# A nanobody interface with electron transfer flavoprotein regulatory factor 1

The starting design is a 126-residue nanobody (VHH) that lays its CDR3 loop across a largely helical surface of electron transfer flavoprotein regulatory factor 1 from Taeniopygia guttata.

Target sequence: MANSLRSEVIKLYKNLLYLGREYPKGADYFRRRLKAAFLKNKDETDPEKIKQLIARGEFVIKELEALYFLRKYRAMKKRYYSDDKP

Starting nanobody: EVQLLESGGGEVQPGGSLRLSCAASGFTISKYHMSWYRQAPGKQREWVSTIARDGDIYYAESVKGRFTISRDNAKNTLYLQMSSLRAEDTAVYYCAALNDDDDDPLLALLFPPDYWGQGTLVTVKP

Modelled complex:
Amino acid sequence: MANSLRSEVIKLYKNLLYLGREYPKGADYFRRRLKAAFLKNKDETDPEKIKQLIARGEFVIKELEALYFLRKYRAMKKRYYSDDKP
Amino acid sequence: EVQLLESGGGEVQPGGSLRLSCAASGFTISKYHMSWYRQAPGKQREWVSTIARDGDIYYAESVKGRFTISRDNAKNTLYLQMSSLRAEDTAVYYCAALNDDDDDPLLALLFPPDYWGQGTLVTVKP
């Protein structure tokens, strides 16, 4: 019964790969780490362990999105704040 | 033989505090990424906090400002100081260890921990 979970893992991998393009340590670094982590889990067939991988990956996605949002917010705030100065 | 043994769980009122301990044997905790995870009834196990082997500390957003991870390398023991506890913090808390060459604690979360403890139950009364 891993086929639907495998599809979720593939979607997770692709999403992480996309988000990793802007990672502060660099896209190549992120991709290497992502590949290493998923290869370590490649032969996993236990549905509970696969669900745990999915949950950890989804948490990392949320942290990356928060990191990138804060970076955008600070850039917008600095721009607007500077425009208000005499 | 590697063992992780959690202790310090129990019942507590909302707003209360608890300190969890995880005594490690069979390896030196300062050479591993040491983490706390938790699992509420009917939910998936979720990451709480990590202290990387180099000492960098990271928290899940849901516990930041309320929980403090620390370690005592001389006692080979990991701690989680929990304060301002809420009903949603009710869970079995697990100690975990990961041997990883890299010190990035966020990306380390993508790796399965090498070792897990048996867990200690924390109940925050509604």

Numbering is sequential along each chain. All structures are predicted, and the binding outcomes rest on computed assessments of their interfaces, not on measurements.

In CDR3, D100 and D102 form salt bridges with target R33, and D104 pairs with target K25. A hydrophobic stretch follows: L106, L109 and L110 gather around target V60, L107 meets target Y23, Y29, F30 and R33, and F111 lies along target R33, A36, A37 and K40. Binder P112 and D114 also reach K40, while framework W47 rests against target F59. This sequence is the first baseline, the running best to which edits are applied.

## The acidic and hydrophobic stretches of CDR3

Design 1 introduces D100Q/D102E/F111W, and predicted affinity falls sharply. All three original residues contact target R33, and the variant cannot be placed reliably. Lost charge, a longer acid or a larger ring could each be responsible.

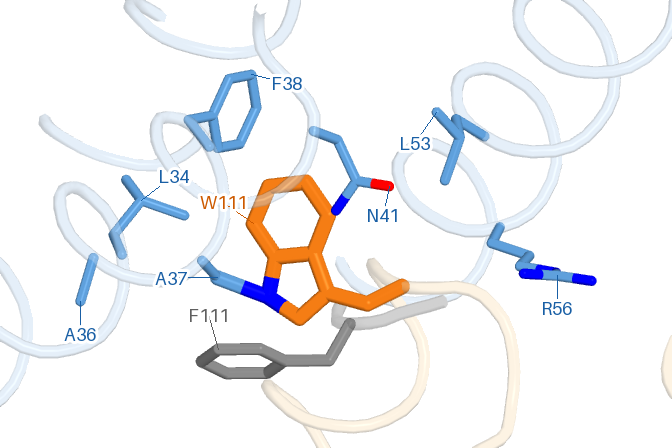
F111W near target A36, A37, N41 and R56, with the old side chain in gray, the new one in orange and target residues in blue. Each close-up shows one of several predicted models, with close polar atoms joined by dashes; the text follows the consensus of the predictions, so the two can differ.

Design 2, D102Q, leaves predicted affinity about the same, and the baseline stands. Glutamine still lies against target R33 but gives up the salt bridge and the hydrogen bond to target Y29. Binder D104 now bonds to Y29, although it loses its pairing with target K25. The charge at 102 appears dispensable, perhaps because nearby acids compensate.

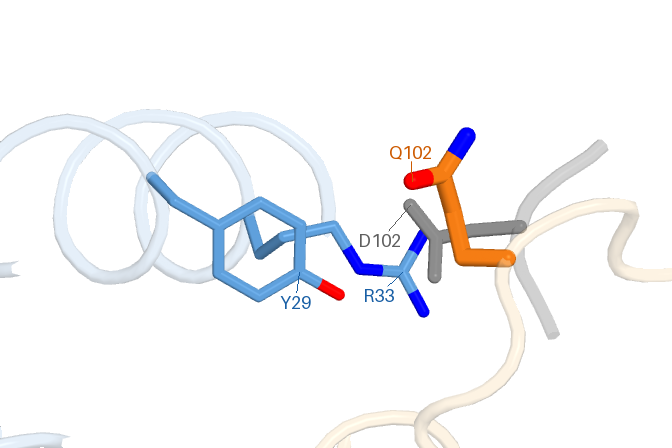
D102Q beside target Y29 and R33.

With L110Q in design 3, predicted affinity falls steeply. The leucine touches target V60, whereas the glutamine variant has no dependable binding geometry. A likely reason is the cost of burying a polar amide against a nonpolar surface.

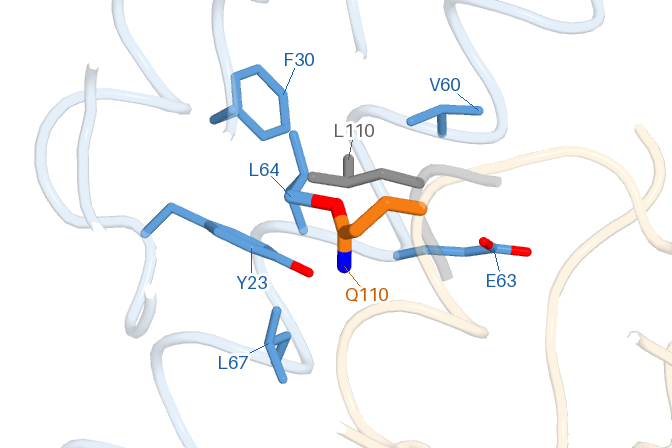
L110Q with target F30, V60 and L64, the old binder superimposed on the new pose.

Design 4 combines Y58Q/D104Y/F111L and gives a large fall in predicted affinity. Binder Y58 has no consistent target contact, but D104 bonds to target Y23 and K25, and F111 covers a helix. Removing both the acid and the ring may weaken separate anchors, though the new pose is too uncertain to show this.

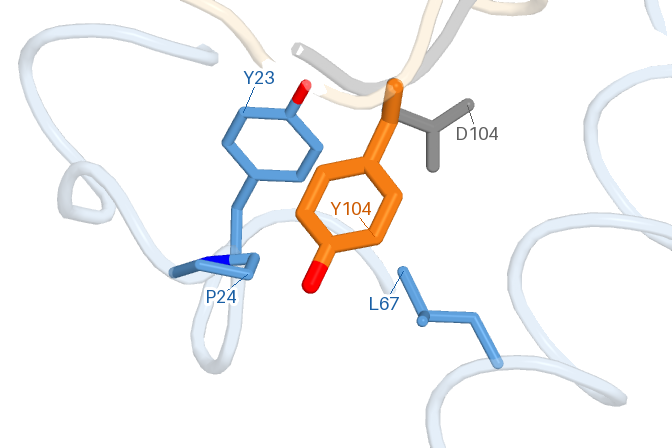
D104Y with target Y23, P24 and L67, the old binder overlaid on the new pose.

In design 5, F111L alone, predicted affinity falls slightly. Leucine keeps contact with target A37 and K40 but no longer reaches R33 or A36, suggesting that a ring covers this helix better. So mild a loss implies that F111L alone does not account for design 4.

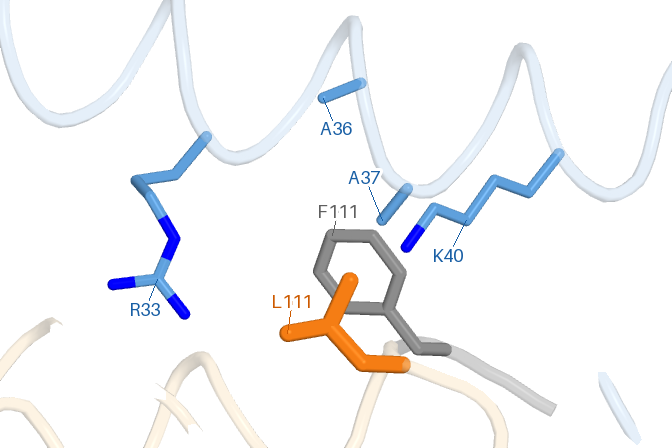
F111L against target R33, A36, A37 and K40.

Design 6 makes the single edit F111W, and predicted affinity falls. Phenylalanine's defined seat on the helix gives way to an uncertain pose. Tryptophan may be too bulky for a site that leucine fills incompletely.

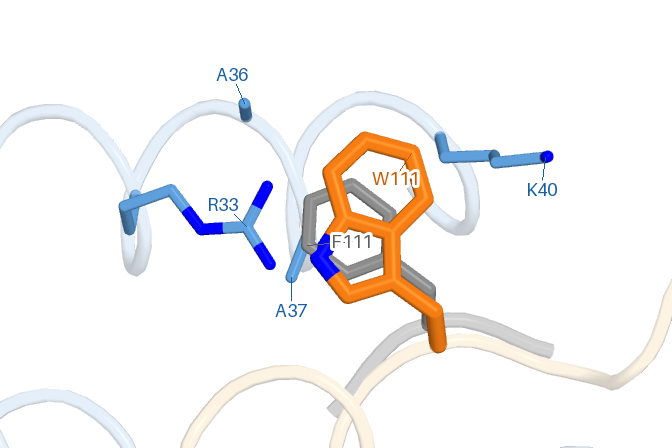
F111W with target R33, A36, A37 and K40.

For design 7, D102I/L109Y/P112D, predicted affinity falls far below the baseline. Originally, D102 pairs with target R33, L109 lies on target F59 and V60, and P112 touches target K40 and N41. The edits remove an acid, enlarge a packed side chain and release proline's backbone constraint. No trustworthy pose results, and their effects cannot be separated.

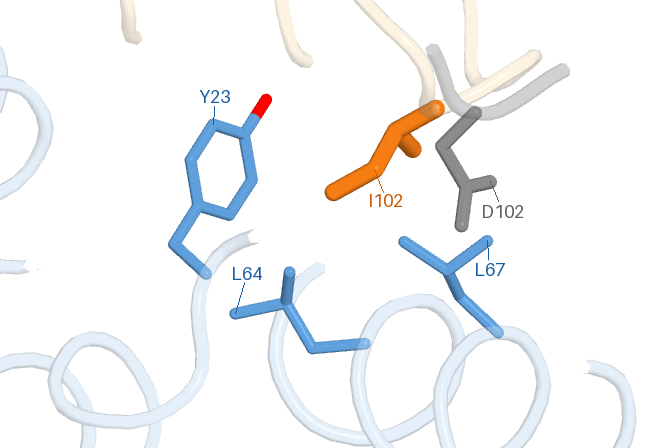
D102I with target Y23, L64 and L67, the old binder superimposed on the new pose.

Design 8 carries D104F/L109Y/L110V, and predicted affinity falls sharply. Phenylalanine cannot reproduce the polar bonds to target Y23 and K25, and two leucines around target V60 change shape. The placement is unreliable. L109Y is shared with design 7, but neither design isolates it.

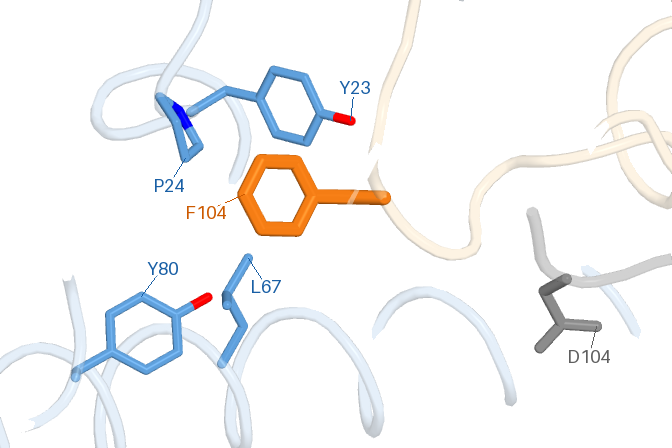
D104F with target Y23, P24, L67 and Y80, the old binder overlaid on the new pose.

D100E/D102E/L106V, design 9, brings a steep fall in predicted affinity. The acids serving target R33 grow longer, while the side chain meeting target V60, E63 and L64 grows shorter. Charge and hydrophobic character are preserved, yet no convincing pose emerges, so reach or shape probably matters at one or more of these positions.

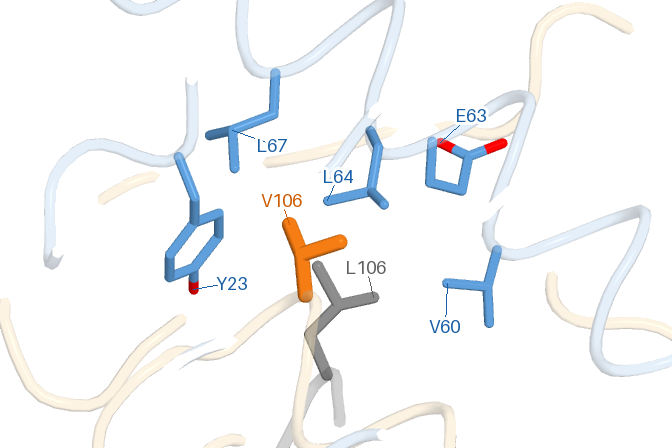
L106V near target Y23, V60, E63 and L64.

Design 10 introduces D100Y/F111Y/P112W, and predicted affinity falls. An acid paired with target R33 disappears, and both edited residues beside target K40 become larger. Lost attraction and crowding are plausible causes, but the new contacts are uncertain. The starting design remains the baseline.

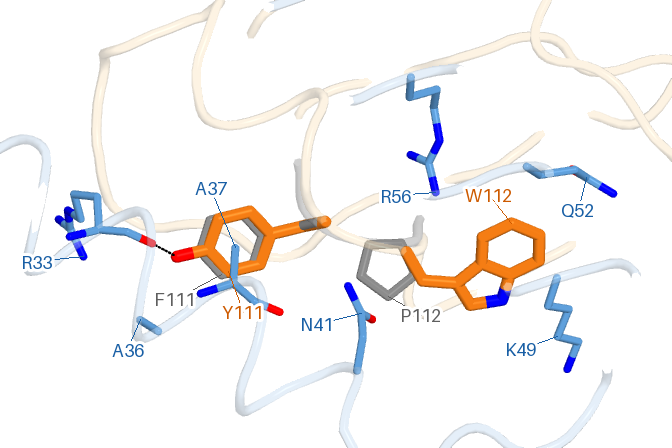
F111Y/P112W near target R33, A37, N41 and R56.

## The helix-facing ring and the interface periphery

With Y58L in design 11, predicted affinity rises, and this becomes the baseline. Neither side chain at this CDR2 position contacts the target consistently. Binder L110 gains a backbone hydrogen bond with target N41, so the benefit may come indirectly from how CDR3 settles.

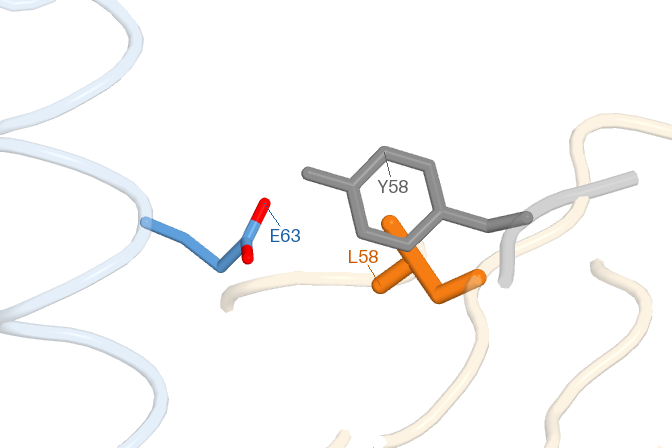
Y58L with target E63.

Design 12 adds F111Y, and predicted affinity is essentially unchanged. Tyrosine preserves the ring's packing and adds a hydrogen bond to the backbone of target R33. Binder D102 meanwhile loses its salt bridge to that arginine, which may offset the gain. The edit is not retained.

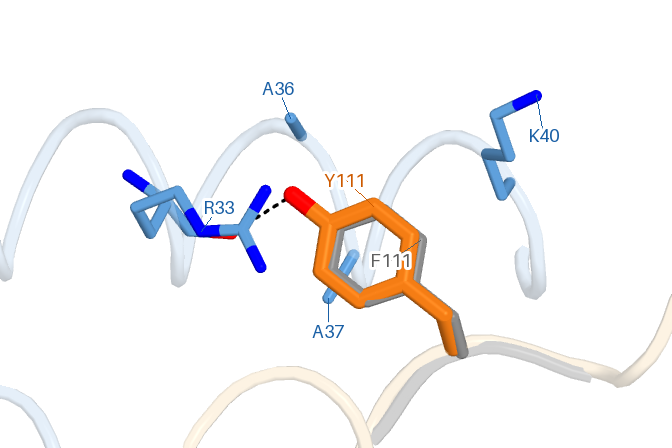
F111Y against target R33, A36, A37 and K40.

In design 13, P113M, predicted affinity rises slightly, and the edit joins Y58L in the baseline. Neither proline nor methionine holds a target contact here. Elsewhere, binder D104 loses its packing with target Y23 and binder L110 with target L16, so the contacts do not explain the gain.

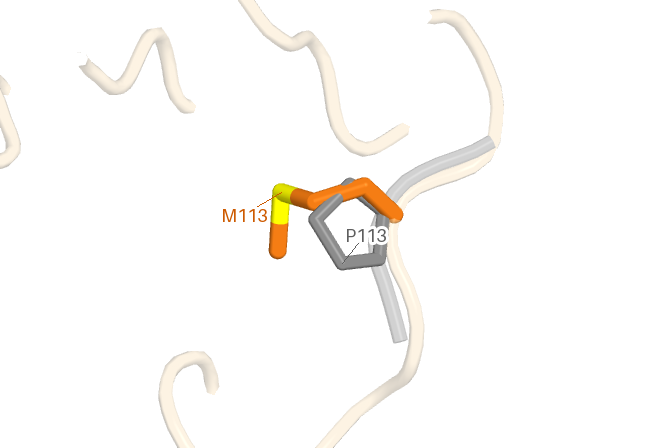
P113M, with no target residue near enough to draw.

Design 14 combines K31D/R53L/F111Y, and predicted affinity falls, leaving the baseline in place. Y111 keeps the helix contacts and hydrogen-bonds to target R33, while binder positions 31 and 53 have no stable partner before or after. Given design 12, the replacement of one or both basic residues is the likelier cause, by a route the contacts do not reveal.

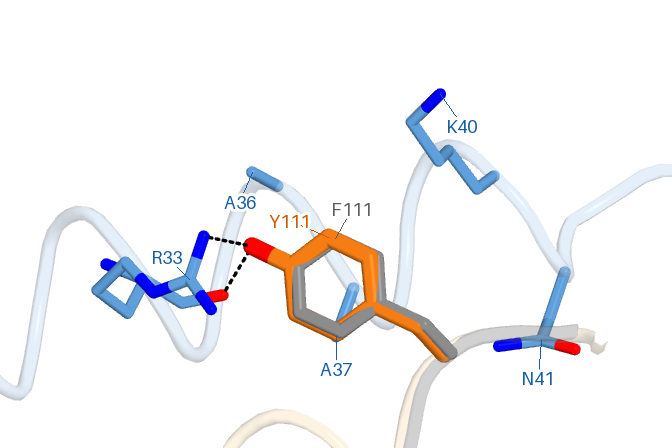
F111Y with target R33, A36, A37, K40 and N41.

Design 15 applies F111Y alone to the current baseline, and predicted affinity holds level. Tyrosine again hydrogen-bonds to target R33, but the edit is not kept. Such bonds may do little more than replace those the hydroxyl makes with water. The result further implicates K31D/R53L in design 14.

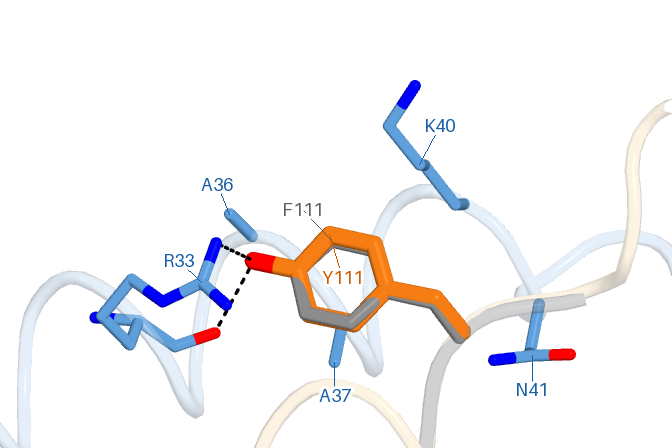
F111Y beside target R33, A37, K40 and N41.

For design 16, H33I/D54K/F111Y, predicted affinity rises, and all three edits enter the baseline. Binder positions 33 and 54 lack consistent target contacts in either form, and Y111 bonds to target R33 as before. Binder L107 gains packing with target Y23 and Y29, and binder D104 takes over the Y29 hydrogen bond from D102. Since F111Y alone is neutral, the gain probably involves H33I, D54K or both, possibly in concert with the tyrosine.

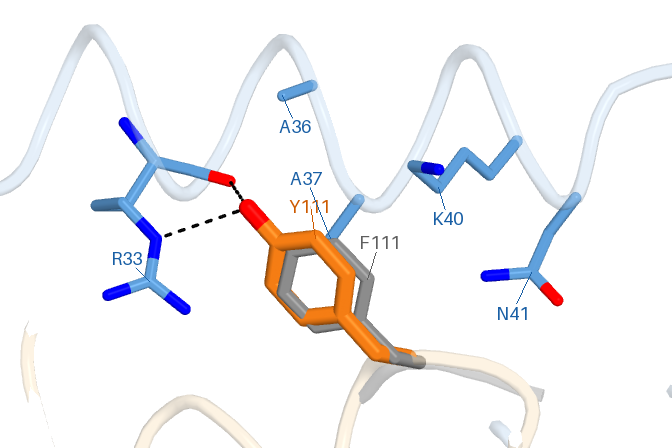
F111Y alongside target R33, A36, A37, K40 and N41.

K54S, design 17, makes no appreciable difference to predicted affinity, and the baseline keeps K54. Neither residue engages the target persistently, although framework contacts shift toward target Q52. A positive charge at binder position 54 therefore seems unnecessary.

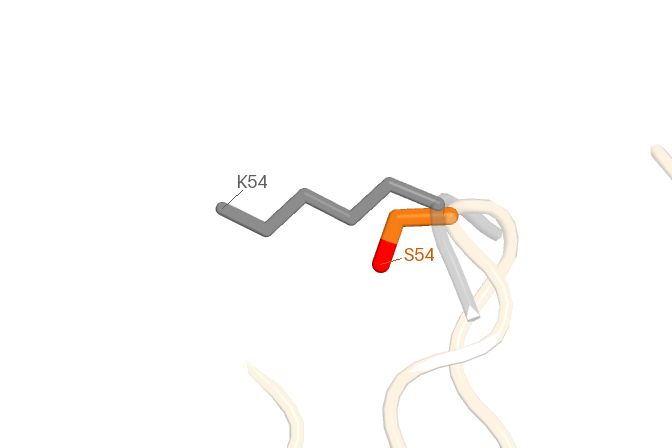
K54S, with no target residue within drawing range.

Design 18 introduces A52G/I57T/D101K, and predicted affinity rises slightly, so the edits are kept. None of these positions has a regular target partner before or after. Framework Q44 gains contact with target Q52, but this neither clearly explains the rise nor singles out an edit.

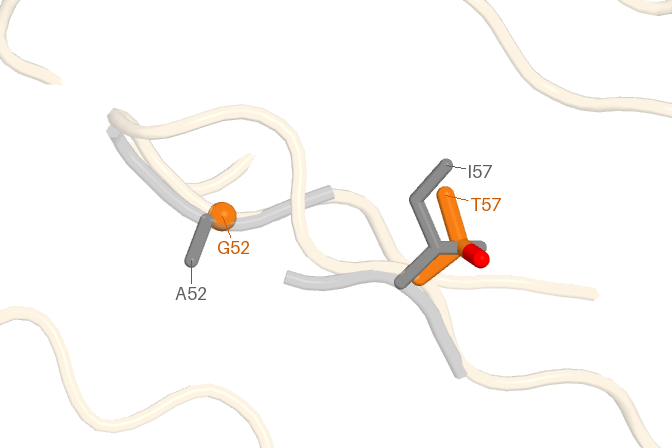
A52G/I57T, with no target residue close enough to show.

## The interface as a whole

Design 18 is the best overall, carrying H33I/A52G/D54K/I57T/Y58L/D101K/F111Y/P113M. Its predicted affinity is far above that of the starting design, and its interface is modelled with confidence. Of the edited residues, only Y111 contacts the target consistently.

Final nanobody: EVQLLESGGGEVQPGGSLRLSCAASGFTISKYIMSWYRQAPGKQREWVSTIGRKGDTLYAESVKGRFTISRDNAKNTLYLQMSSLRAEDTAVYYCAALNDKDDDPLLALLYPMDYWGQGTLVTVKP

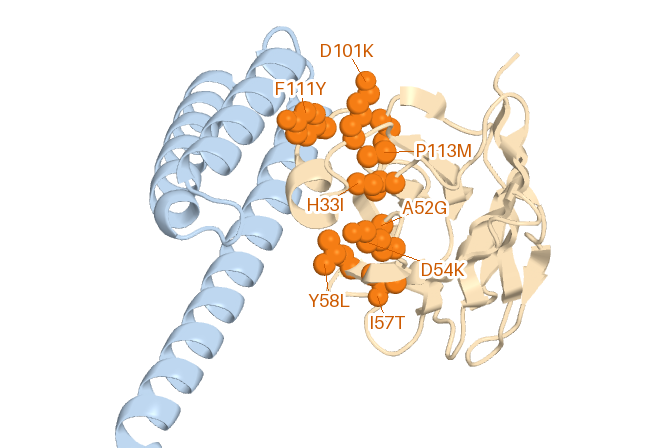
The final complex, with the target in pale blue, the binder in pale orange and side chains that differ from the start as orange spheres.

The predictions favor a CDR3 that keeps its hydrophobic core: L106, L109 and L110 around target V60, and L107 against target Y23, Y29 and F30. The evidence is most direct at 110, where glutamine is very costly. At binder position 111, phenylalanine and tyrosine serve about equally, leucine slightly less well and tryptophan worse. Aspartates at 100, 102 and 104 complement target R33 and K25, although 102 tolerates glutamine. Framework Q44, R45 and W47 extend the interface along the target helix from E48 to F59.

The predictions disfavor replacing several contacting CDR3 residues at once, even conservatively, and also the pair K31D/R53L. They favor preserving the chemistry of the contact surface while varying nearby binder positions without steady contacts, such as 58 and 113.